# Notebook: a nanobody against an SseB N-terminal domain-containing protein

The target is the SseB protein N-terminal domain-containing protein from Actinomycetes, and the binder is a nanobody.

Target sequence: MTAAPDVQPAMDAYQAAQGDETYDNVLRLLVKADLLVVIDPDGDGNAPTHIRNGRGERVALAFTDSTRLVAFYEGRAVDVQQRPAADVLALVAKEYDVLIIDAQHPSSFATTPEWIRGVLDEAQ

Starting nanobody: EVQLVESGGGLVQAGGSLRLSCVASGITLNGNSVAWYRQPPGNERDWVATILVREIDYADSVKGRFTVSRDNAKNTLYLQMNSLEPEDTATYYCWDLNRMIWGQGTLVTVSS

Modelled complex:
Amino acid sequence: MTAAPDVQPAMDAYQAAQGDETYDNVLRLLVKADLLVVIDPDGDGNAPTHIRNGRGERVALAFTDSTRLVAFYEGRAVDVQQRPAADVLALVAKEYDVLIIDAQHPSSFATTPEWIRGVLDEAQ
Amino acid sequence: EVQLVESGGGLVQAGGSLRLSCVASGITLNGNSVAWYRQPPGNERDWVATILVREIDYADSVKGRFTVSRDNAKNTLYLQMNSLEPEDTATYYCWDLNRMIWGQGTLVTVSS
């Protein structure tokens, strides 16, 4: 299951030629896509699961397809939902410190509430 | 194969300076969120500084004394440490958040 087929080539392009233009293109395409999320069992039923880095930040995790999600969770039974990326981004901007898309994948992409709020404002 | 290798640690007197390097292979550090952490003897790993997107943040205890930079041509993350204090004694690690990998660490000892 591929939730964000147009986002994957943009993430590849950003990794290959890292700069503002390729970064902004990922965000622009992302806001129009869906993401796969694993639901945090300790949340209110709609929050993506997270990890905490060593500074105590809440790092939200999301995935562009099920293959990358399954690779990250390797054999764990998880509750997966497909959500509009705009909804995931809005939640991250309010409740989290960082979002990683496709964690541990070579083309993984990280963003923050400041960048997220910028792209959500432009999309409206 | 993906790895991060720190170097530049050693023994230095209080008030001195050291520059740590973290060389990446098998991944490109440019564009990734990367950080320095440290683990004082007998304690947990503490955050030191992060480059996230285009922002650089520092722990309060090192602001003004430590500077992070990145050399994209050498695929290397640096930590310049000035005005070192005995409390800065620790093993220093680099961390790539995107790939979730740690380096092996480099020991810094600051004598009073």

Every structure and every binding outcome below was computed by a model; none was measured at the bench. Residues are numbered sequentially along each chain as shown, not by an antibody scheme.

## Step 1: N30D

The first replacement exchanged Asn30, in the binder's CDR1 loop, for aspartate. The baseline was the starting design, for which the model gave no reliable placement on the target, so the contacts of Asn30 could not be stated. The replacement was expected to hurt, and the baseline stayed as it was. Asp30 had no dependable placement either. Aspartate brings a negative charge where asparagine is neutral, but without a trustworthy pose the cause stays open.

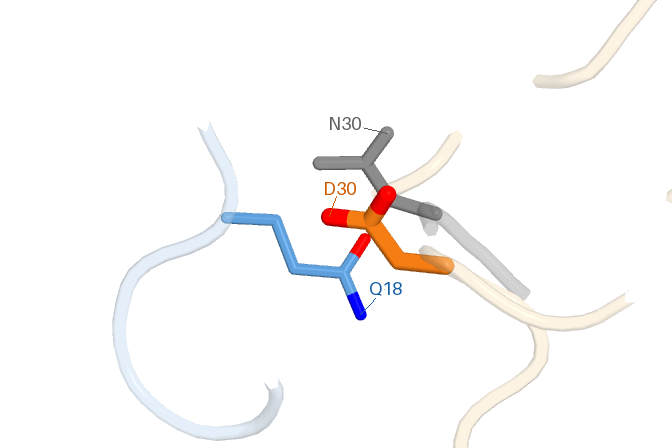
Close-up of N30D, with the old side chain in gray, the new one in orange and target residue Gln18 in blue. The close-ups each come from a single predicted structure, whose polar contacts are dashed; the text counts only contacts that most of the models share.

## Step 2: N98M

Asn98, in the binder's CDR3 loop, was replaced by methionine. The baseline was still the starting design, so what Asn98 touched was equally unknown. The methionine variant scored below the baseline and was dropped. It also lacked a reliable pose. The change trades a polar side chain for a greasy one, yet no contacts were available to say why that mattered.

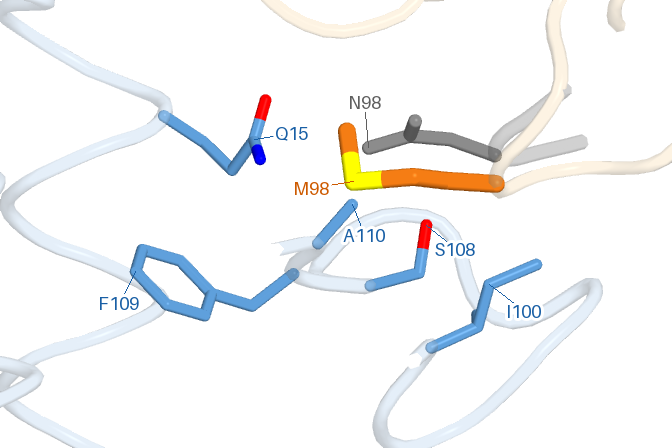
Close-up of N98M, with target residues Gln15, Ile100, Ser108, Phe109 and Ala110.

## Step 3: V53H

Val53, in the CDR2 loop, became histidine. Its contacts in the starting design were again unreadable. Predicted affinity was much higher, and H53 was carried forward in the new baseline.

The model now settled on a confident arrangement. His53 hydrogen-bonded to the target's Tyr14 and Asp20 and lay against Tyr14, Gly19, Tyr23 and Trp115. A likely reason is that histidine is both polar and aromatic, so it can serve an acidic residue and a cluster of aromatic ones together, whereas valine can only offer a small greasy surface.

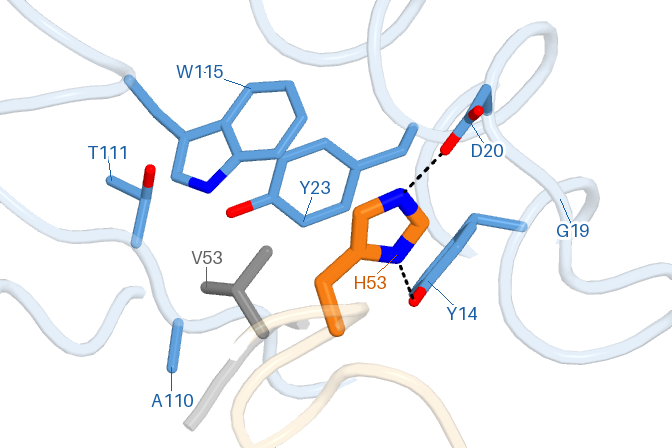
Close-up of V53H, with target residues Tyr14, Gly19, Asp20, Tyr23, Ala110, Thr111 and Trp115.

## Step 4: L52P

Next door in CDR2, Leu52 was replaced by proline. In the baseline, Leu52 packed against the target's Ala110 and Thr112. The proline version was expected to be a weaker binder, so Leu52 stayed. Pro52 kept no steady contact with the target, and the binder's Glu55 lost its hydrogen bond to Trp115. Proline is smaller than leucine and stiffens the backbone, which probably cost the loop both its greasy contact and some of its shape.

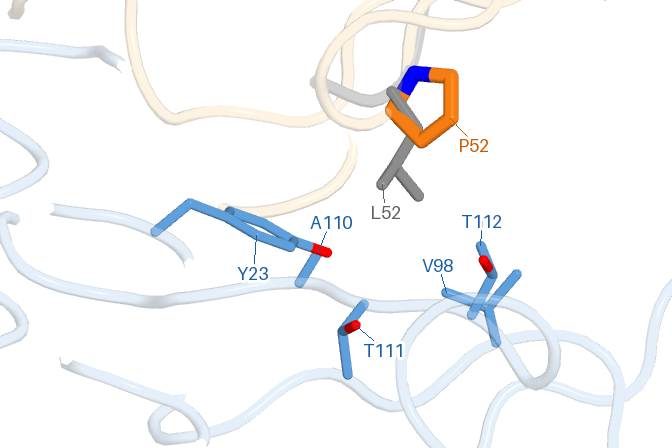
Close-up of L52P, with target residues Tyr23, Val98, Ala110, Thr111 and Thr112.

## Step 5: M100Y

Met100, in CDR3, was exchanged for tyrosine. The methionine had been packing against the target's Ile51, Phe72 and Gln104. The replacement scored far below the baseline and was not kept. Tyr100 still reached Ile51 and Phe72 but no longer packed on Gln104, and Glu55 again lost its hydrogen bond to Trp115. Tyrosine is bulkier and more rigid than methionine and carries a polar hydroxyl, so it may have suited this largely greasy patch less well.

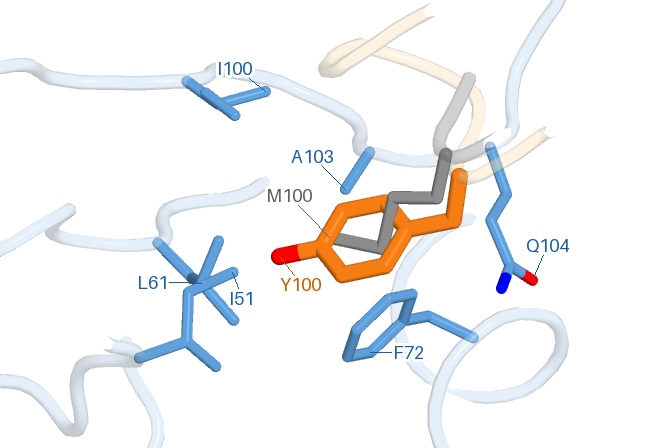
Close-up of M100Y, with target residues Ile51, Leu61, Phe72, Ile100, Ala103 and Gln104.

## Step 6: R54P

Arg54, in CDR2, was replaced by proline. In the baseline, the arginine formed a salt bridge with the target's Asp20 and packed against it. This replacement was expected to hurt badly, and Arg54 was retained. Pro54 packed on Trp115 instead, the salt bridge was gone, and so was Glu55's hydrogen bond to Trp115. Proline's restricted backbone, in a loop whose neighbors also face the target, is a plausible cause.

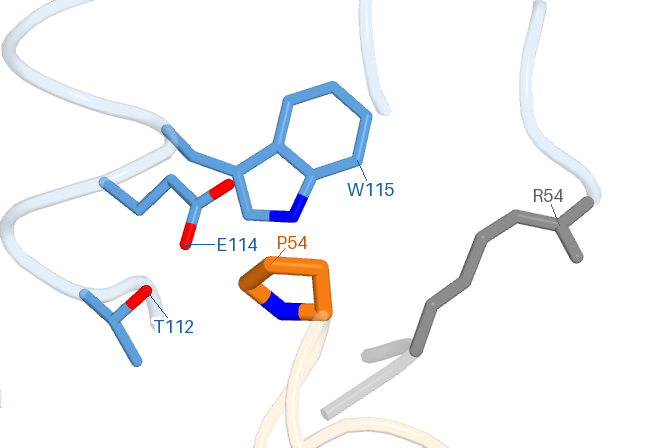
Close-up of R54P, with the old binder laid onto the new pose and target residues Thr112, Glu114 and Trp115.

## Step 7: N32I

Asn32, in CDR1, was changed to isoleucine. The asparagine had only light contact with the target's Gln15 and Ser108. Predicted affinity was lower, and the baseline did not change. Ile32 sat near the same two residues, just as lightly. Both neighbors are polar, so a purely greasy side chain probably gave up compatibility there without gaining a surface to pack on.

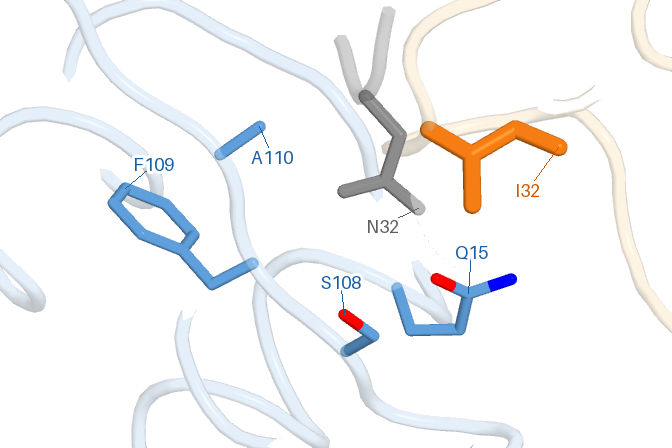
Close-up of N32I, with target residues Gln15, Ser108, Phe109 and Ala110.

## Step 8: T28N

Thr28, at the start of CDR1, was replaced by asparagine. The threonine had been no more than a loose neighbor of the target's Gln15 and Gln18. The new version was expected to be a stronger binder, and N28 joined H53 in the baseline.

Asn28 formed a hydrogen bond to the backbone of Gln15. Two other bonds disappeared: one from the backbone of the binder's Gly31 to Gln18, and one from Glu55 to Trp115. Asparagine's longer polar side chain may have given this edge of the loop a firmer hold, though the losses mean the balance is not obvious from contacts alone.

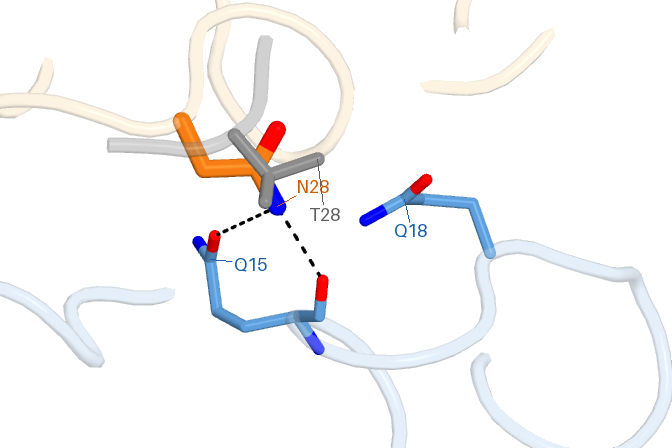
Close-up of T28N, with target residues Gln15 and Gln18.

## Step 9: N32H

Position 32 came up again, this time with histidine replacing asparagine. In the current baseline, Asn32 hydrogen-bonded to the target's Gln15. The histidine variant scored about level with the baseline, and Asn32 was kept. His32 made the same kind of bond to Gln15, while Asn28 lost its bond to the Gln15 backbone. One polar side chain standing in for another probably explains why so little changed.

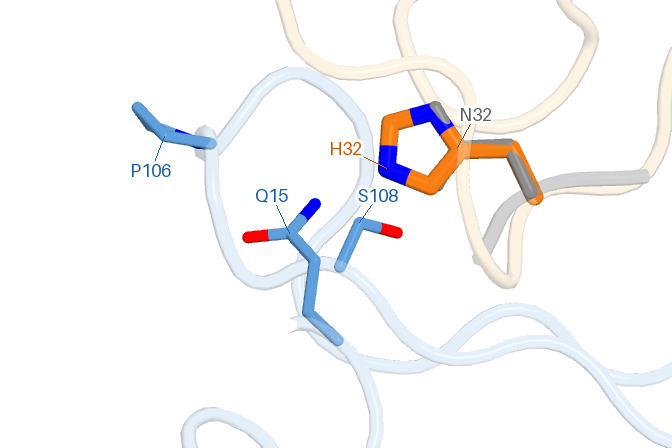
Close-up of N32H, with target residues Gln15, Pro106 and Ser108.

## Step 10: N30Y/L97V

Two replacements were made together: Asn30 in CDR1 became tyrosine, and Leu97 in CDR3 became valine. Asn30 had packed on the target's Gln18, and Leu97 on its Ile100. The pair was expected to hurt, and neither change was kept.

Tyr30 only grazed Gln15, Ala16 and Gln18, whereas Val97 still packed on Ile100. Gly31 gained a backbone hydrogen bond to Gln15, and Asn28 lost its own to the Gln15 backbone. The looser contact at position 30 may have contributed, but the two replacements were not separated.

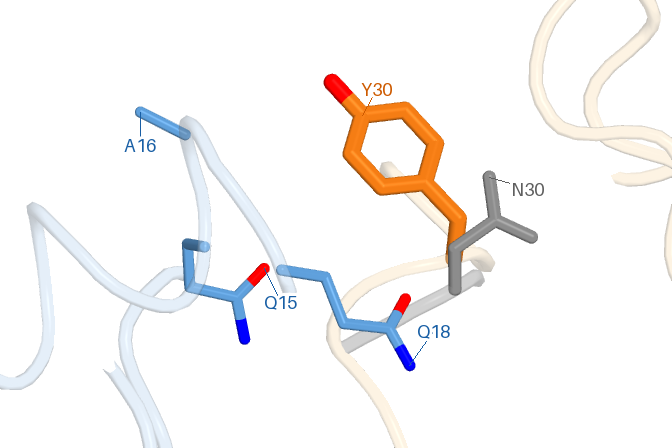
Close-up of N30Y, with target residues Gln15, Ala16 and Gln18.

## Step 11: G31A

Gly31, in the middle of CDR1, was replaced by alanine. The glycine lay near the target's Tyr14, Gln15 and Gln18 with little real contact. The alanine version scored above the baseline, and A31 was carried forward alongside N28 and H53.

Ala31 packed against all three of those residues, although Asn98 lost a hydrogen bond to Ser108. A single added methyl group was probably enough to fill a shallow gap beside the target's helix.

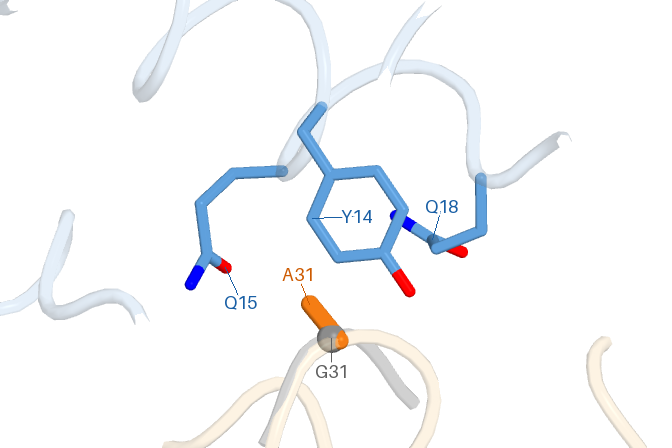
Close-up of G31A, with target residues Tyr14, Gln15 and Gln18.

## Step 12: E55K/R99M

This step paired a CDR2 replacement, Glu55 to lysine, with a CDR3 one, Arg99 to methionine. Glu55 hydrogen-bonded to and packed on the target's Trp115, but also lay close to Glu114, which has the same charge. Arg99 hydrogen-bonded to the backbone of Gln104 and packed on Gln104, His105 and Pro106. Together they were expected to help, and both entered the baseline.

Lys55 formed a salt bridge with Glu114 and still packed on Trp115. Met99 kept its packing on Gln104 and His105 but lost the hydrogen bond. Elsewhere, Leu52 now packed on Trp115 and Leu97 on Val59, and Asn98 bonded to Ser108 itself instead of to its backbone. Turning a repulsion into an attraction is a reasonable explanation, but the share owed to each replacement is unknown.

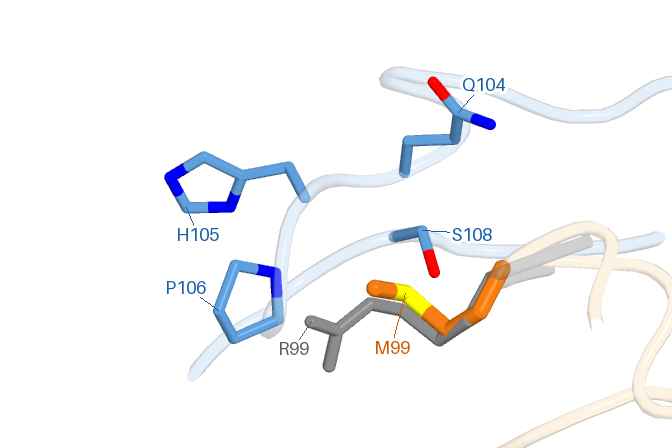
Close-up of R99M, with target residues Gln104, His105, Pro106 and Ser108.

## Step 13: R54Y

Arg54 was tried as tyrosine. It still held its salt bridge with the target's Asp20 and packed against it. Predicted affinity was essentially unchanged, so the baseline stood. Tyr54 gave up the salt bridge and made a hydrogen bond to the backbone of Gln18. The charge pairing with Asp20 therefore seems to count for little in the prediction, perhaps because His53 also engages that aspartate.

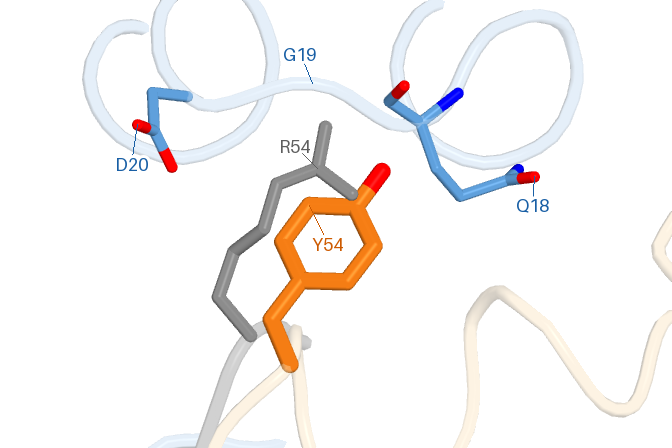
Close-up of R54Y, with target residues Gln18, Gly19 and Asp20.

## Step 14: N98F

Asn98 was replaced by phenylalanine. In the baseline it paired backbone to backbone with the target's Gln104, and it also hydrogen-bonded to and packed on Ser108. The phenylalanine variant was expected to be a much weaker binder, and Asn98 remained.

Phe98 kept the backbone pairing and packed on Ser108, Phe109 and Ala110, but the bond to Ser108 was lost. Leu52 no longer packed on Thr111, nor Leu97 on Val59, while the binder's Asp57 gained a salt bridge with the target's Arg55. A large greasy ring probably displaced its neighbors, and the added packing did not make up for it.

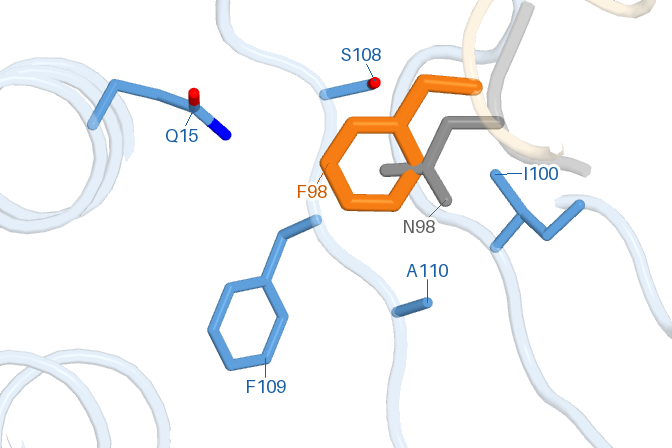
Close-up of N98F, with target residues Gln15, Ile100, Ser108, Phe109 and Ala110.

## Step 15: S33N

Ser33, at the end of CDR1, was changed to asparagine. The serine made only slight contact with the target's Ala110. The outcome was a tie with the baseline, which was left alone. Asn33 came near Val98 as well as Ala110, again only slightly. With so little contact before or after, a neutral result is unsurprising.

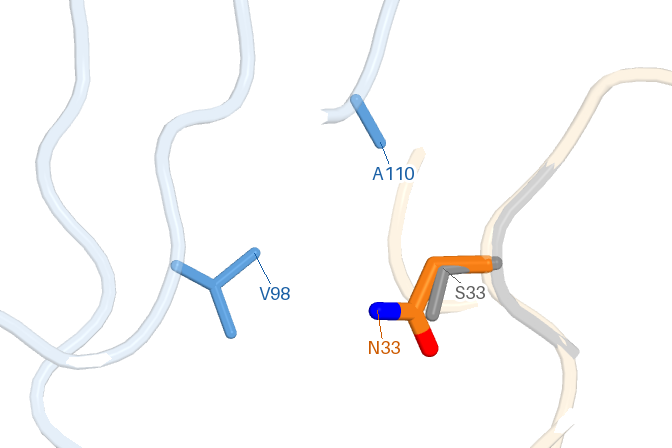
Close-up of S33N, with target residues Val98 and Ala110.

## Step 16: N98D/M100L

Two CDR3 positions changed together: Asn98 to aspartate and Met100 to leucine. Asn98 had the contacts with Gln104 and Ser108 described above, and Met100 packed on the target's Ile51, Phe72 and Gln104. The double replacement scored below the baseline and was set aside.

Oddly, both new residues kept the listed contacts of the old ones. The backbone of Met99 even gained a hydrogen bond to Gln104, while Leu52 lost its packing on Thr111. The contacts do not clearly explain the decline, nor show which replacement caused it.

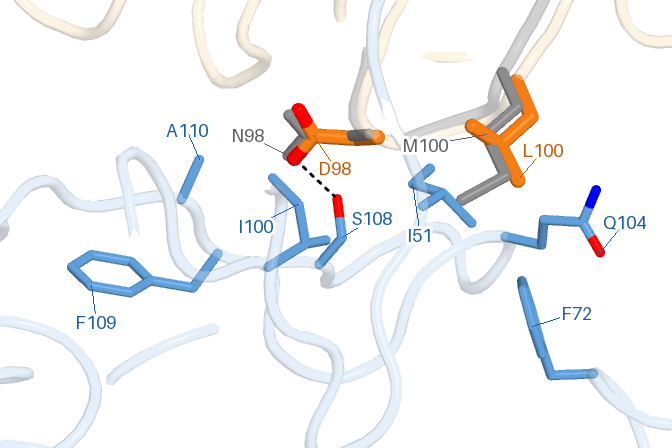
Close-up of N98D/M100L, with target residues Ile51, Phe72, Ile100, Gln104, Ser108, Phe109 and Ala110.

## Step 17: A31G/H53V

Here two positions returned to their starting residues: Ala31 to glycine and His53 to valine. Ala31 packed on the target's Tyr14, Gln15 and Gln18. His53 hydrogen-bonded to Tyr14 and Asp20 and packed on Tyr14, Gly19, Tyr23 and Trp115. Predicted affinity was far lower, and the baseline kept both of its residues.

Gly31 was left with only faint contact, and Val53 packed on Thr111 and Trp115 without any hydrogen bond. Leu52 shifted from Ala110, Thr111 and Trp115 to Val98 and Thr112, and Arg54 now packed on Trp115. Losing histidine's polar and aromatic contacts probably mattered, though this step alone cannot divide the damage between the two positions.

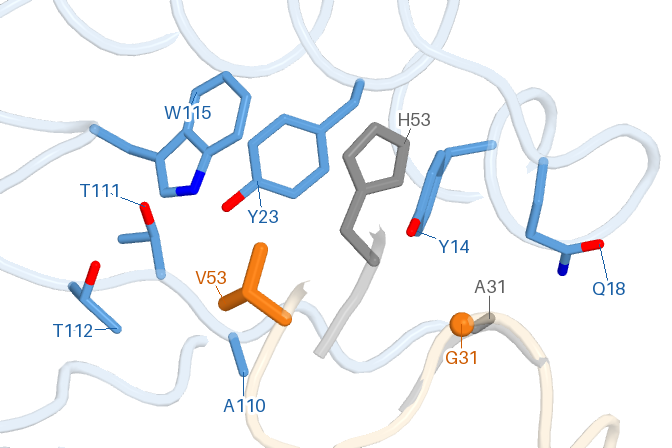
Close-up of A31G/H53V, with target residues Tyr14, Gln18, Tyr23, Ala110, Thr111, Thr112 and Trp115.

## Step 18: R54V

Arg54, with its salt bridge to the target's Asp20, was replaced by valine. The change was expected to make no real difference, and Arg54 stayed. Val54 merely brushed Asp20 and Trp115. As with tyrosine, losing the salt bridge carried no visible predicted cost.

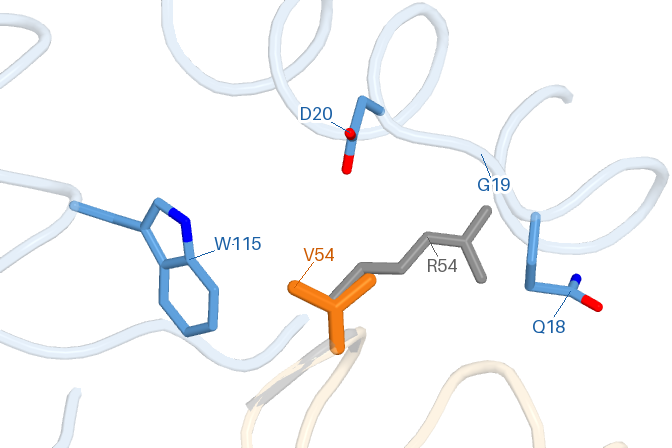
Close-up of R54V, with target residues Gln18, Gly19, Asp20 and Trp115.

## The final design

The overall best was the baseline set in step 12, carrying T28N, G31A, V53H, E55K and R99M. It scores far above the starting design, and its modelled interface is confident.

Final nanobody: EVQLVESGGGLVQAGGSLRLSCVASGINLNANSVAWYRQPPGNERDWVATILHRKIDYADSVKGRFTVSRDNAKNTLYLQMNSLEPEDTATYYCWDLNMMIWGQGTLVTVSS

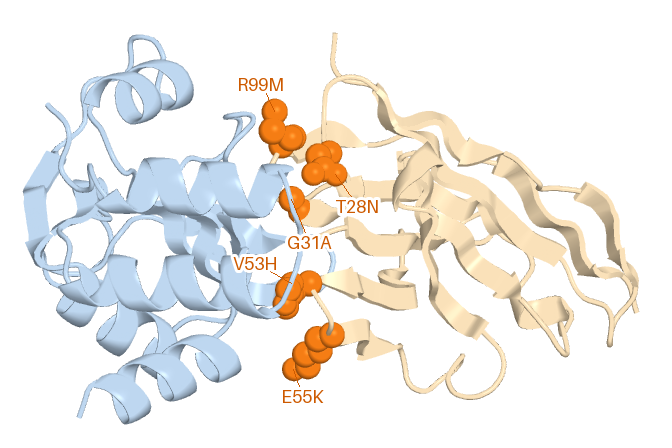
The whole final complex, with the target in pale blue, the binder in pale orange and the side chains that differ from the start as orange spheres.

## What this target wants from a binder

The predictions favor a CDR2 loop centered on histidine at position 53, reaching Tyr14 and Asp20 amid the target's aromatic residues. Introducing it alone brought a large predicted gain, and valine did poorly when it returned alongside glycine at 31. Beside it, leucine at 52 supplies greasy contact, and proline was unfavorable. Position 54 is permissive: arginine, tyrosine and valine scored alike, while proline, tested on an earlier baseline, did badly. A positive charge at 55 suits the target's Glu114, though lysine was tested only together with methionine at 99, so neither can be credited alone.

In CDR1, small and polar residues are favored. Alanine at 31 fills space beside Tyr14, Gln15 and Gln18. Asparagine at 28 is favored over threonine, although its modelled bond to Gln15 came and went. Position 32 accepts asparagine or histidine but not isoleucine, and 33 seems indifferent to serine or asparagine. At 30, asparagine remains the safest choice; aspartate scored lower, and tyrosine did so only in company with a change at 97.

In CDR3, asparagine at 98 is best left alone. Methionine and phenylalanine both scored lower, and aspartate did too, though paired with leucine at 100. Methionine at 100 suits the patch formed by Ile51, Phe72 and Gln104; tyrosine there was strongly unfavorable, and leucine remains unresolved. Leu97 adds greasy contact with Val59 and Ile100, while the framework residues Tyr37 and Trp47 touch the target's Gly54 and Arg55, but were never varied.

Overall, the predictions favor polar and aromatic character facing Tyr14 and Asp20, positive charge near Glu114, and flexible greasy side chains over Ile51 and Phe72. They advise against proline at 52 or 54, and against bulky aromatic residues at 98 or 100.